Engineer: What surface does this minibinder cover on its target, the ethanolamine utilization protein EutP from Eubacteriales?

The target sequence is: MRKKRIMVVGPKGCGKTSLVNKINDYDGPLRRTQDTIYGKHTIDVPSAYIENAWMYKHMIALAQDAWCMVVMVDRSKRAQVYSHGFARAFQCLAVGVISKCDLPSENEEHCVRQLKTIGVQEPYFRISNEEGTGIRELIRYLFELKER

The 64-residue starting binder is: QNKEERERLERKLERLERLEEMGKENFADKQKEGKITKKQFEEFESFLKDMSEMKKRVKRRLKQ

Co-folded model of the target and the binder:
């Protein structure tokens, strides 16, 4: 099994870095690396790479070490940040995450439609980094999925 | 000759074609909105060249 990591993508400010840190701490606190992209369990994809679809080629190389992609959308905003069919461009499994679920928002249905439109199938995980809700369930799911 | 290898190459070609299409569509939309910088135009040209080269390599292997 060559693929060891979870590639995490999301718009700027969606809570991506906080989730990345929690995933990497799953099996105990780690010494911090100085690599801003590669952690023990994650590939923290710069948000700029999803902003422009002609930059997606850079994710091809990163995806070589990824068995799964976590696709984040921000419930606090109505932005459409991914190109249609985004998830089908990559070989790995895609898991949808709706962040900022502690905030009042009318955007829940928009987030679900966005994930479906870009090719990410259910289940979708609703999380709040501020309240910690949903995070343990998501992380458990990801590591159980890896073992299959 | 391996059928599994041929199928993998065909799927890779389909993914490369989808990536190329997405990049072209996204660039065209932003260009209509006047949101493309000179640097981004150069990035897009590099993207087209890279996609063409990657597809050529896969097509060459499919002919073996």

Analyst: It covers two neighboring stretches of the target. One runs from Glu51 to Ile60 and includes the helical residues Trp54, Tyr56 and Lys57. The other runs through loop and helix from Ser83 to Gln91. The binder's first helix spans both, while its second lies along Trp54 and Lys57. Every structure and binding outcome here comes from a prediction, not a measurement.

Engineer: Call the best binder so far the parent, and compare each candidate with it. What does Glu43Gln do in the second helix?

Analyst: It ranks worse. Like the glutamate, glutamine hydrogen-bonds to target Trp54 and rests against Met55, while binder Leu19 trades target Ala89 for Lys57. The negative charge may matter, but the local contacts do not explain the decline.

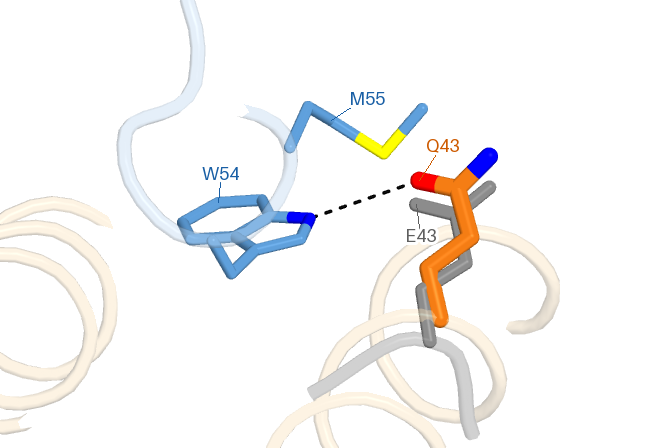
Glu43Gln, with the old side chain in gray, the new one in orange, and target Trp54 and Met55 in blue. Each close-up shows one of several predicted models, with close polar atoms joined by dashes; the text goes by what most predictions agree on, which may be fewer bonds.

Engineer: What about Asn26Ser with Lys30Met, in the first helix?

Analyst: Predicted binding is sharply reduced, and no reliable bound arrangement emerges. In the parent, Asn26 hydrogen-bonds to the backbone of target Ala53, and Lys30 to target Asn52 and the Glu51 backbone. Serine is shorter and methionine lacks the amino group, so either could break this network.

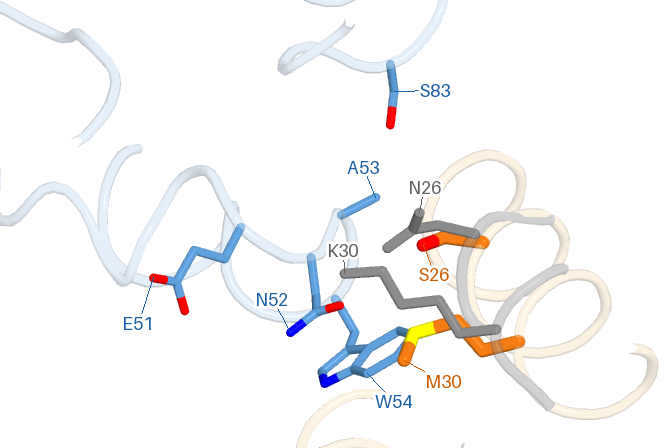
Asn26Ser and Lys30Met beside target Glu51, Asn52, Ala53 and Trp54.

Engineer: And Phe47Met, in the second helix?

Analyst: It underperforms in silico. The phenylalanine lies against target Trp54, whereas methionine meets Lys57. Despite some new contacts elsewhere, the hydrogen bonds from binder Glu43 to target Trp54 and from binder Lys30 to target Asn52 disappear. The ring probably helps organize the packing around the tryptophan.

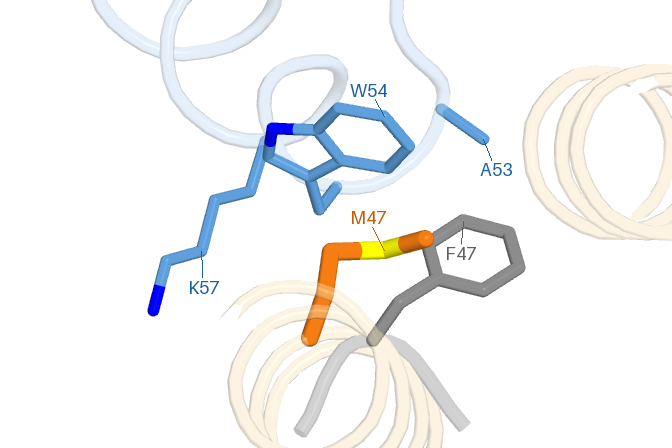
Phe47Met with target Ala53, Trp54 and Lys57.

Engineer: How does Arg18Leu fare in the first helix?

Analyst: It is computed to be favorable and becomes the parent. The binder's arginine hydrogen-bonds to the backbone of target Arg88, but also brings two positive charges together. Leucine simply nestles against Arg88, so relief from repulsion plausibly outweighs the lost bond.

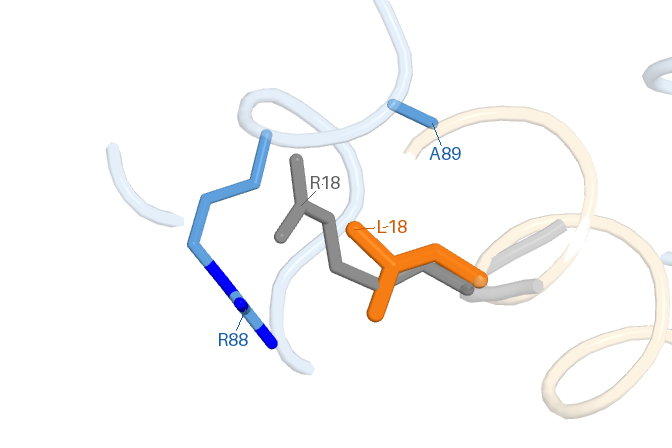
Arg18Leu next to target Arg88 and Ala89.

Engineer: What happens with Met22Glu and Phe47Leu, one in each helix?

Analyst: The pair is predicted to be strongly deleterious, and the binder cannot be placed with confidence. The parent's Met22 touches target Tyr56 and Ser83, and its Phe47 touches target Trp54 and Lys57. Burying a charge at one site and removing a ring at the other could both be costly.

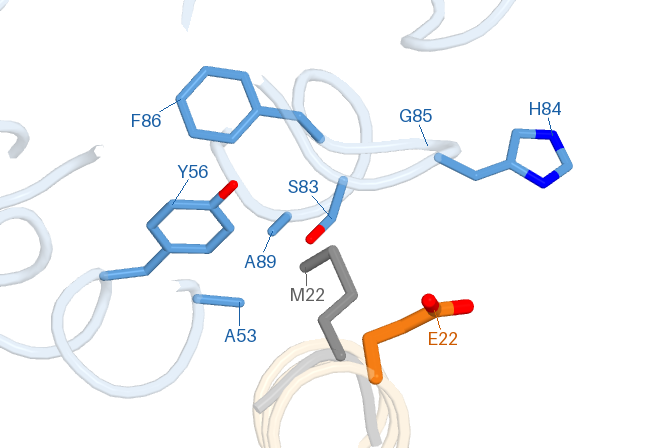
Met22Glu, overlaid on the earlier design's pose, near target Tyr56, Ser83 and Phe86.

Engineer: Take Ile36Leu in the connecting loop, with Gln40Arg in the second helix.

Analyst: That candidate ranks far worse. Both positions still touch target Trp54, but binder Arg15, Glu43 and Met54 lose their contacts with target Phe90, Met55 and Ile60, respectively. A change of shape or charge here may disturb the wider fit, though the cause is unclear.

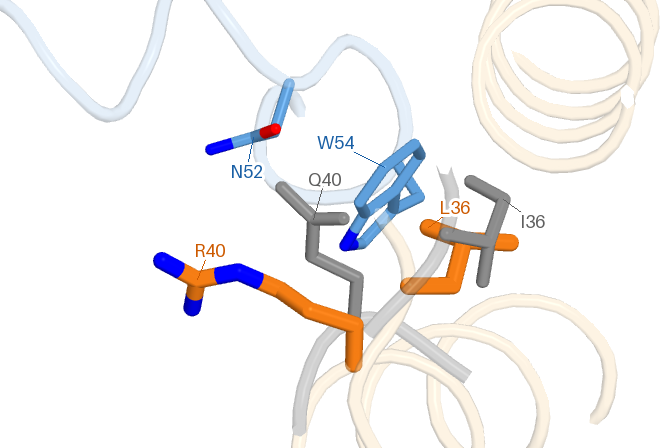
Gln40Arg and Ile36Leu alongside target Asn52 and Trp54.

Engineer: And Met22Phe together with Gln40Met?

Analyst: Predicted binding is improved, and both are carried forward. Binder Phe22 keeps the contacts with target Tyr56 and Ser83 and adds Gly85 and Phe86. Binder Met40 sits against target Trp54, as the glutamine does. The broader ring may fill space better, and methionine may suit the tryptophan, but neither substitution is tested alone.

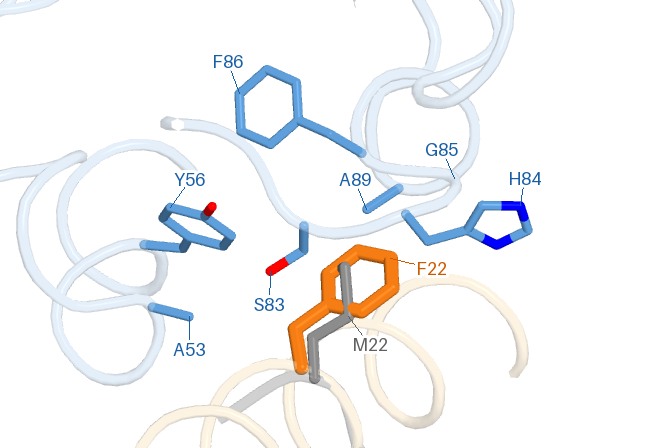
Met22Phe among target Tyr56, Ser83, Gly85 and Phe86.

Engineer: What comes of Leu18Ser with Phe27Tyr, both in the first helix?

Analyst: They are computed to be highly unfavorable. Binder position 18 gives up packing against target Arg88 and Ala89 for a hydrogen bond to the His84 backbone, while position 27 stays on target Trp54. The binder shifts, and its Leu19 leaves target Ile60. Losing the leucine's nonpolar support may be responsible, although the tyrosine could contribute.

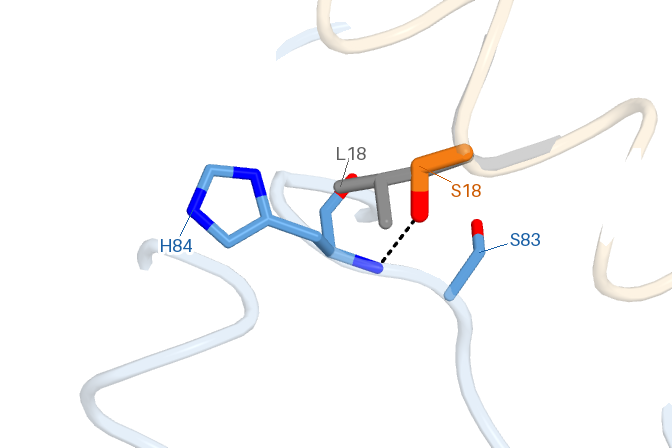
Leu18Ser near target Ser83 and His84, with the old binder overlaid on the new pose.

Engineer: What does Glu43Val do?

Analyst: It greatly underperforms the parent in silico, leaving the bound geometry uncertain. Valine cannot reproduce the glutamate's side-chain hydrogen bond to target Trp54, may not reach Met55, and is less suited to a helix. Since glutamine also falls short, this position seems to favor both reach and negative charge.

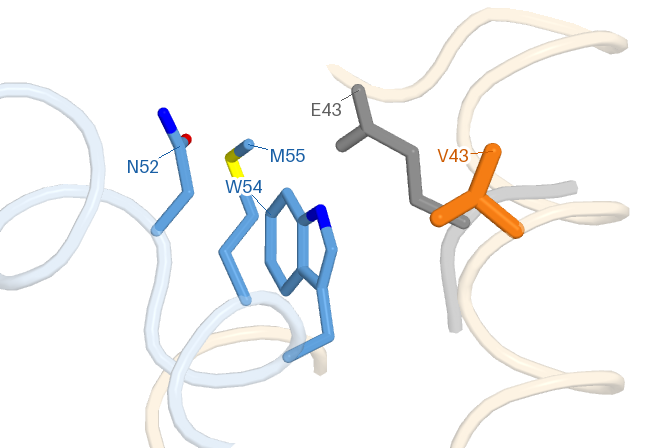
Glu43Val with target Asn52, Trp54 and Met55.

Engineer: How about Arg11Glu in the first helix and Arg61Lys in the second?

Analyst: They are predicted to be neutral, so the parent stays. Neither arginine has a persistent contact with the target. The new glutamate only grazes target Gln91, and the lysine remains unengaged, which probably explains why even a charge reversal matters little.

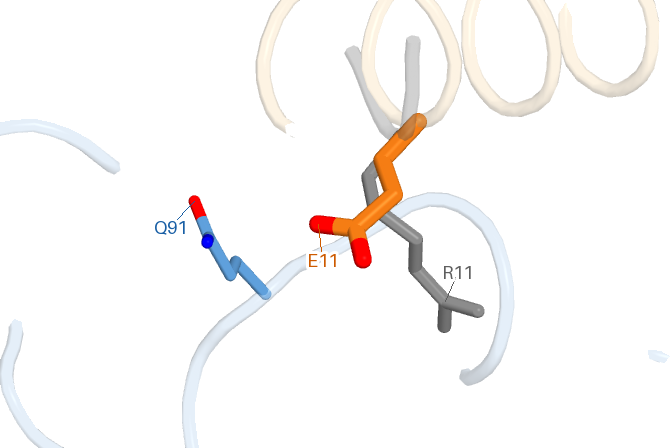
Arg11Glu near target Gln91.

Engineer: And Asn26Asp in the first helix, with Ser46Asp in the second?

Analyst: This candidate outperforms the parent in silico and replaces it. Binder Asp26 preserves the hydrogen bond to the target's Ala53 backbone and the packing against Ala53 and Trp54. Binder position 46 goes from hydrogen-bonding with target Lys57 to just brushing it. The contacts do not explain the gain, though extra negative charge near that lysine might.

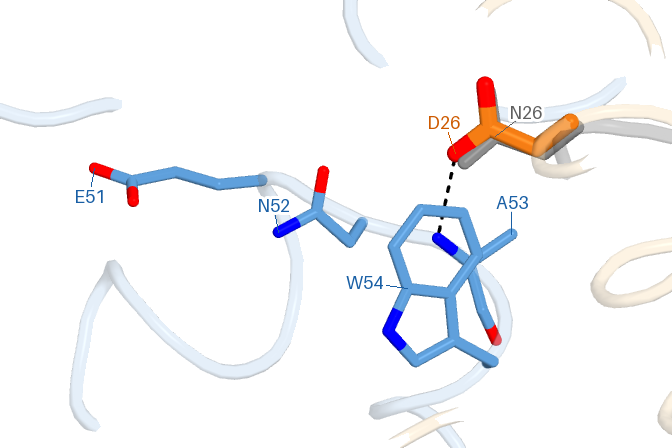
Asn26Asp beside target Glu51, Asn52, Ala53 and Trp54.

Engineer: What is the effect of Leu19Phe with Phe22Tyr, in the first helix?

Analyst: Predicted binding is much reduced. Binder position 19 keeps target Tyr56, Ile60 and Ala89 and adds Phe90. The new tyrosine exchanges packing against target Gly85 and Phe86 for hydrogen bonds to the His84 and Gly85 backbone, and binder Met54 loses target Ile60. The added bulk may crowd the site, and new hydrogen bonds need not repay the cost of stripping water from a hydroxyl.

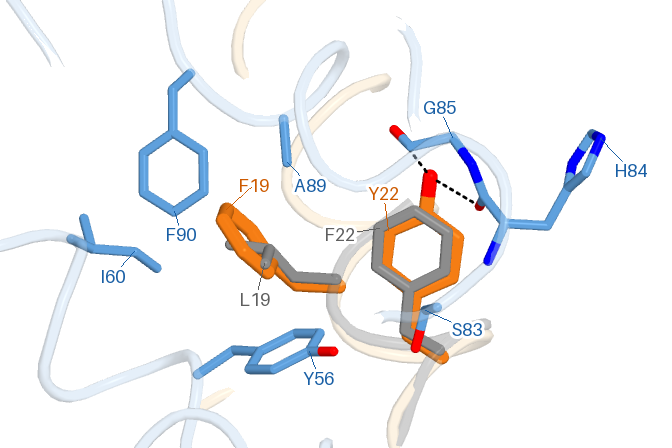
Phe22Tyr and Leu19Phe with target Tyr56, Ile60, His84, Gly85 and Phe90.

Engineer: And Leu18Tyr alone?

Analyst: It ranks far worse. Tyrosine touches target Gly85 and Arg88 and hydrogen-bonds to the latter, but lacks the leucine's contact with Ala89. Binder Leu19 also loses target Ala89, and binder Phe22 loses target Phe86. The large ring appears to fit at its neighbors' expense.

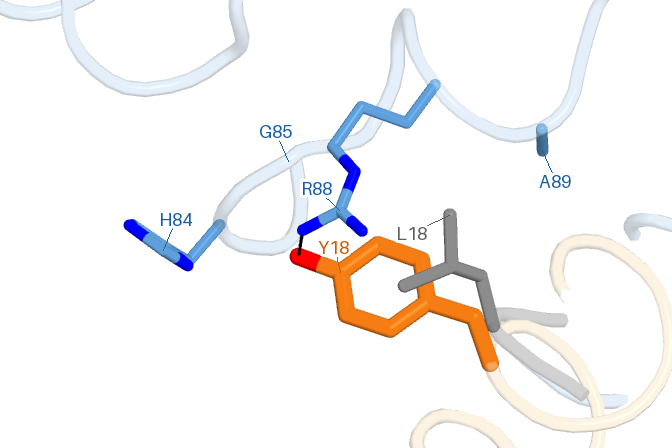
Leu18Tyr by target His84, Gly85, Arg88 and Ala89.

Engineer: How do Arg15Lys and Leu19Asp fare in the first helix?

Analyst: Together they are computed to be very unfavorable. Binder position 15 leaves target Ala89, Phe90 and Gln91 for Gly85. Position 19 abandons target Tyr56, Ile60 and Ala89 to hydrogen-bond with Ser83, and binder Leu18 and Phe22 lose contacts too. A carboxylate is a poor match for this nonpolar patch, making aspartate the likelier cause, though the lysine may share the blame.

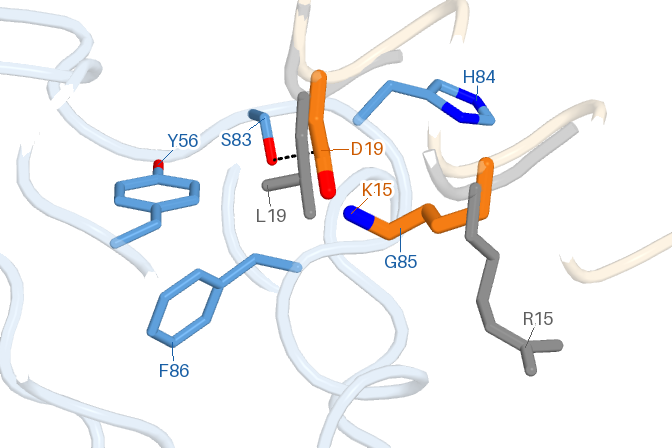
Arg15Lys and Leu19Asp near target Tyr56, Ser83 and Gly85, with the old binder superimposed on the new pose.

Engineer: What about Phe27Trp?

Analyst: Predicted binding is essentially unchanged, and the parent keeps phenylalanine. Either ring rests against target Trp54, suggesting room for a larger aromatic group but no reward for it.

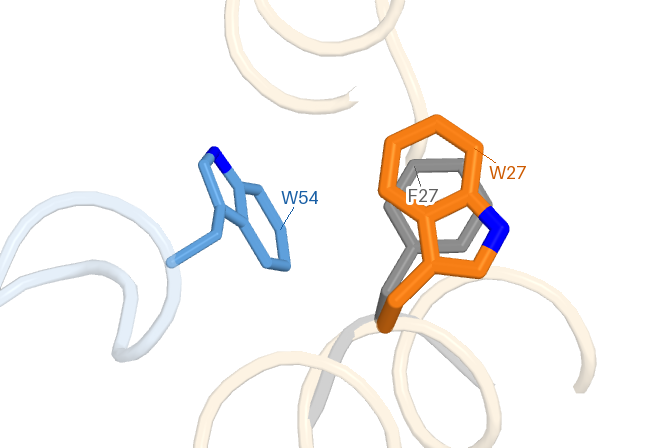
Phe27Trp with target Trp54.

Engineer: And Arg15Tyr with Phe44Leu, the latter in the second helix?

Analyst: The pair is predicted to be deleterious. Tyrosine retains the arginine's contacts with target Ala89 and Gln91 but misses Phe90. Leucine hardly reaches target Trp54, which the phenylalanine lies against. Either loss of packing could account for the result.

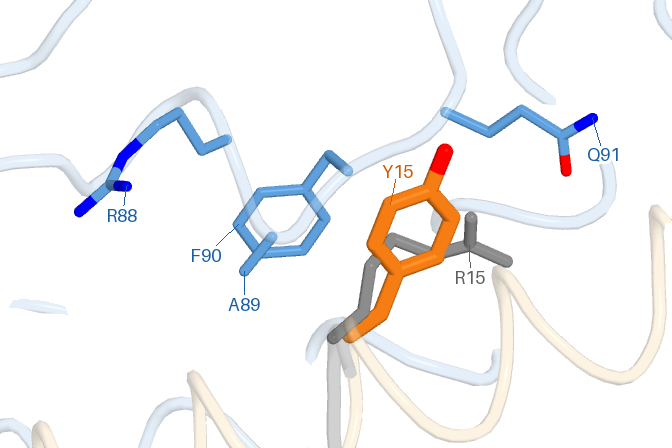
Arg15Tyr alongside target Arg88, Ala89, Phe90 and Gln91.

Engineer: What do Leu19Ile and Phe22Leu give?

Analyst: That candidate ranks about level with the parent and is not adopted. Binder position 19 trades target Tyr56 for Phe90 while keeping Ile60 and Ala89. Position 22 holds target Tyr56 and Ser83 but releases Gly85 and Phe86, and binder Ile36 picks up target Trp54. This patch seems to tolerate some reshuffling of nonpolar side chains.

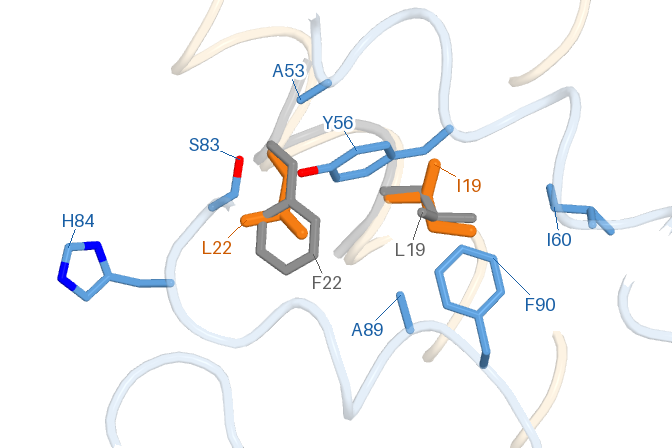
Phe22Leu and Leu19Ile among target Tyr56, Ile60, Ser83, Ala89 and Phe90.

Engineer: How about Asp26Ala with Asp50Leu, one in each helix?

Analyst: They underperform badly in silico. Alanine still touches target Trp54 but loses the hydrogen bond to the Ala53 backbone. Leucine stays against target Lys57 without the aspartate's salt bridge. Binder Lys30 also loses its bonds to target Glu51 and Asn52. A new backbone hydrogen bond between binder Glu43 and target Lys57 apparently cannot offset these polar losses.

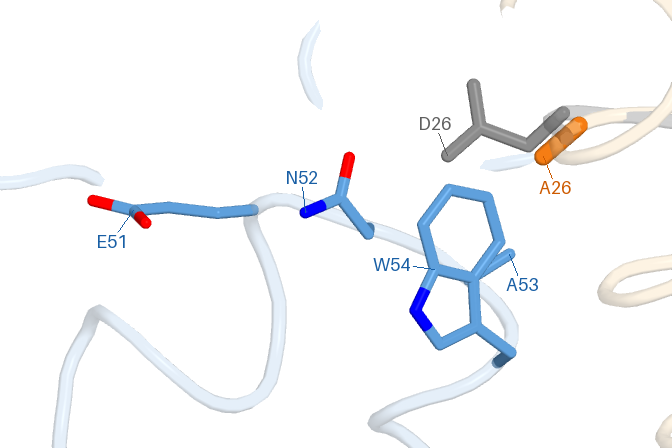
Asp26Ala next to target Glu51, Asn52, Ala53 and Trp54.

Engineer: Which design is best overall?

Analyst: The one carrying Arg18Leu, Met22Phe, Asn26Asp, Gln40Met and Ser46Asp. It ranks far better than the starting binder, and its interface is predicted with confidence.

Its sequence is: QNKEERERLERKLERLELLEEFGKEDFADKQKEGKITKKMFEEFEDFLKDMSEMKKRVKRRLKQ

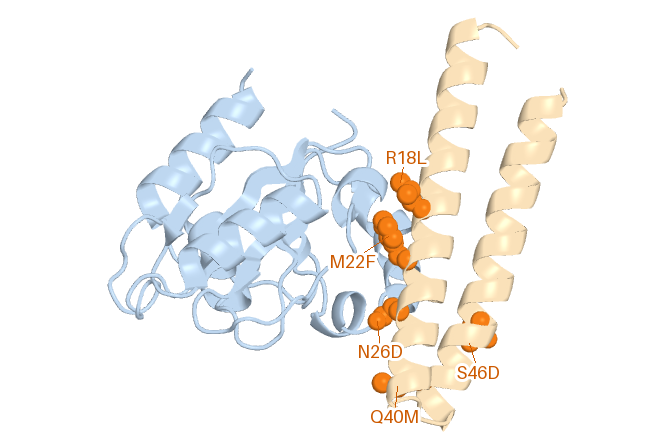
The whole final complex, with the target in pale blue, the binder in pale orange, and side chains that differ from the start as orange spheres.

Engineer: So what does this target want from a binder?

Analyst: The predictions favor two areas of nonpolar packing. Over target Tyr56, Ile60 and Ser83 through Ala89, they favor leucine at binder position 18, with Leu19 and Phe22 or, about equally, Ile19 and Leu22. Binder Arg15 extends that cover to target Phe90 and Gln91. Around target Trp54, they favor aromatic rings at binder positions 27, 44 and 47, accompanied by Met40.

They also favor a polar, largely acidic border. Binder Asp26 and Lys30 hydrogen-bond to the target's Glu51 to Ala53 stretch, binder Glu43 bonds to target Trp54, and binder Asp50 pairs with target Lys57, with binder Asp46 nearby.

On the binder, they argue against arginine, serine or tyrosine at 18, acids at 19 or 22, enlarging both of those together, and stripping the polar groups from that border. The pairing of Leu36 with Arg40 is also disfavored. The evidence is most direct at positions 18, 27, 43 and 47, where single substitutions isolate an effect, while the other preferences are inferred from pairs.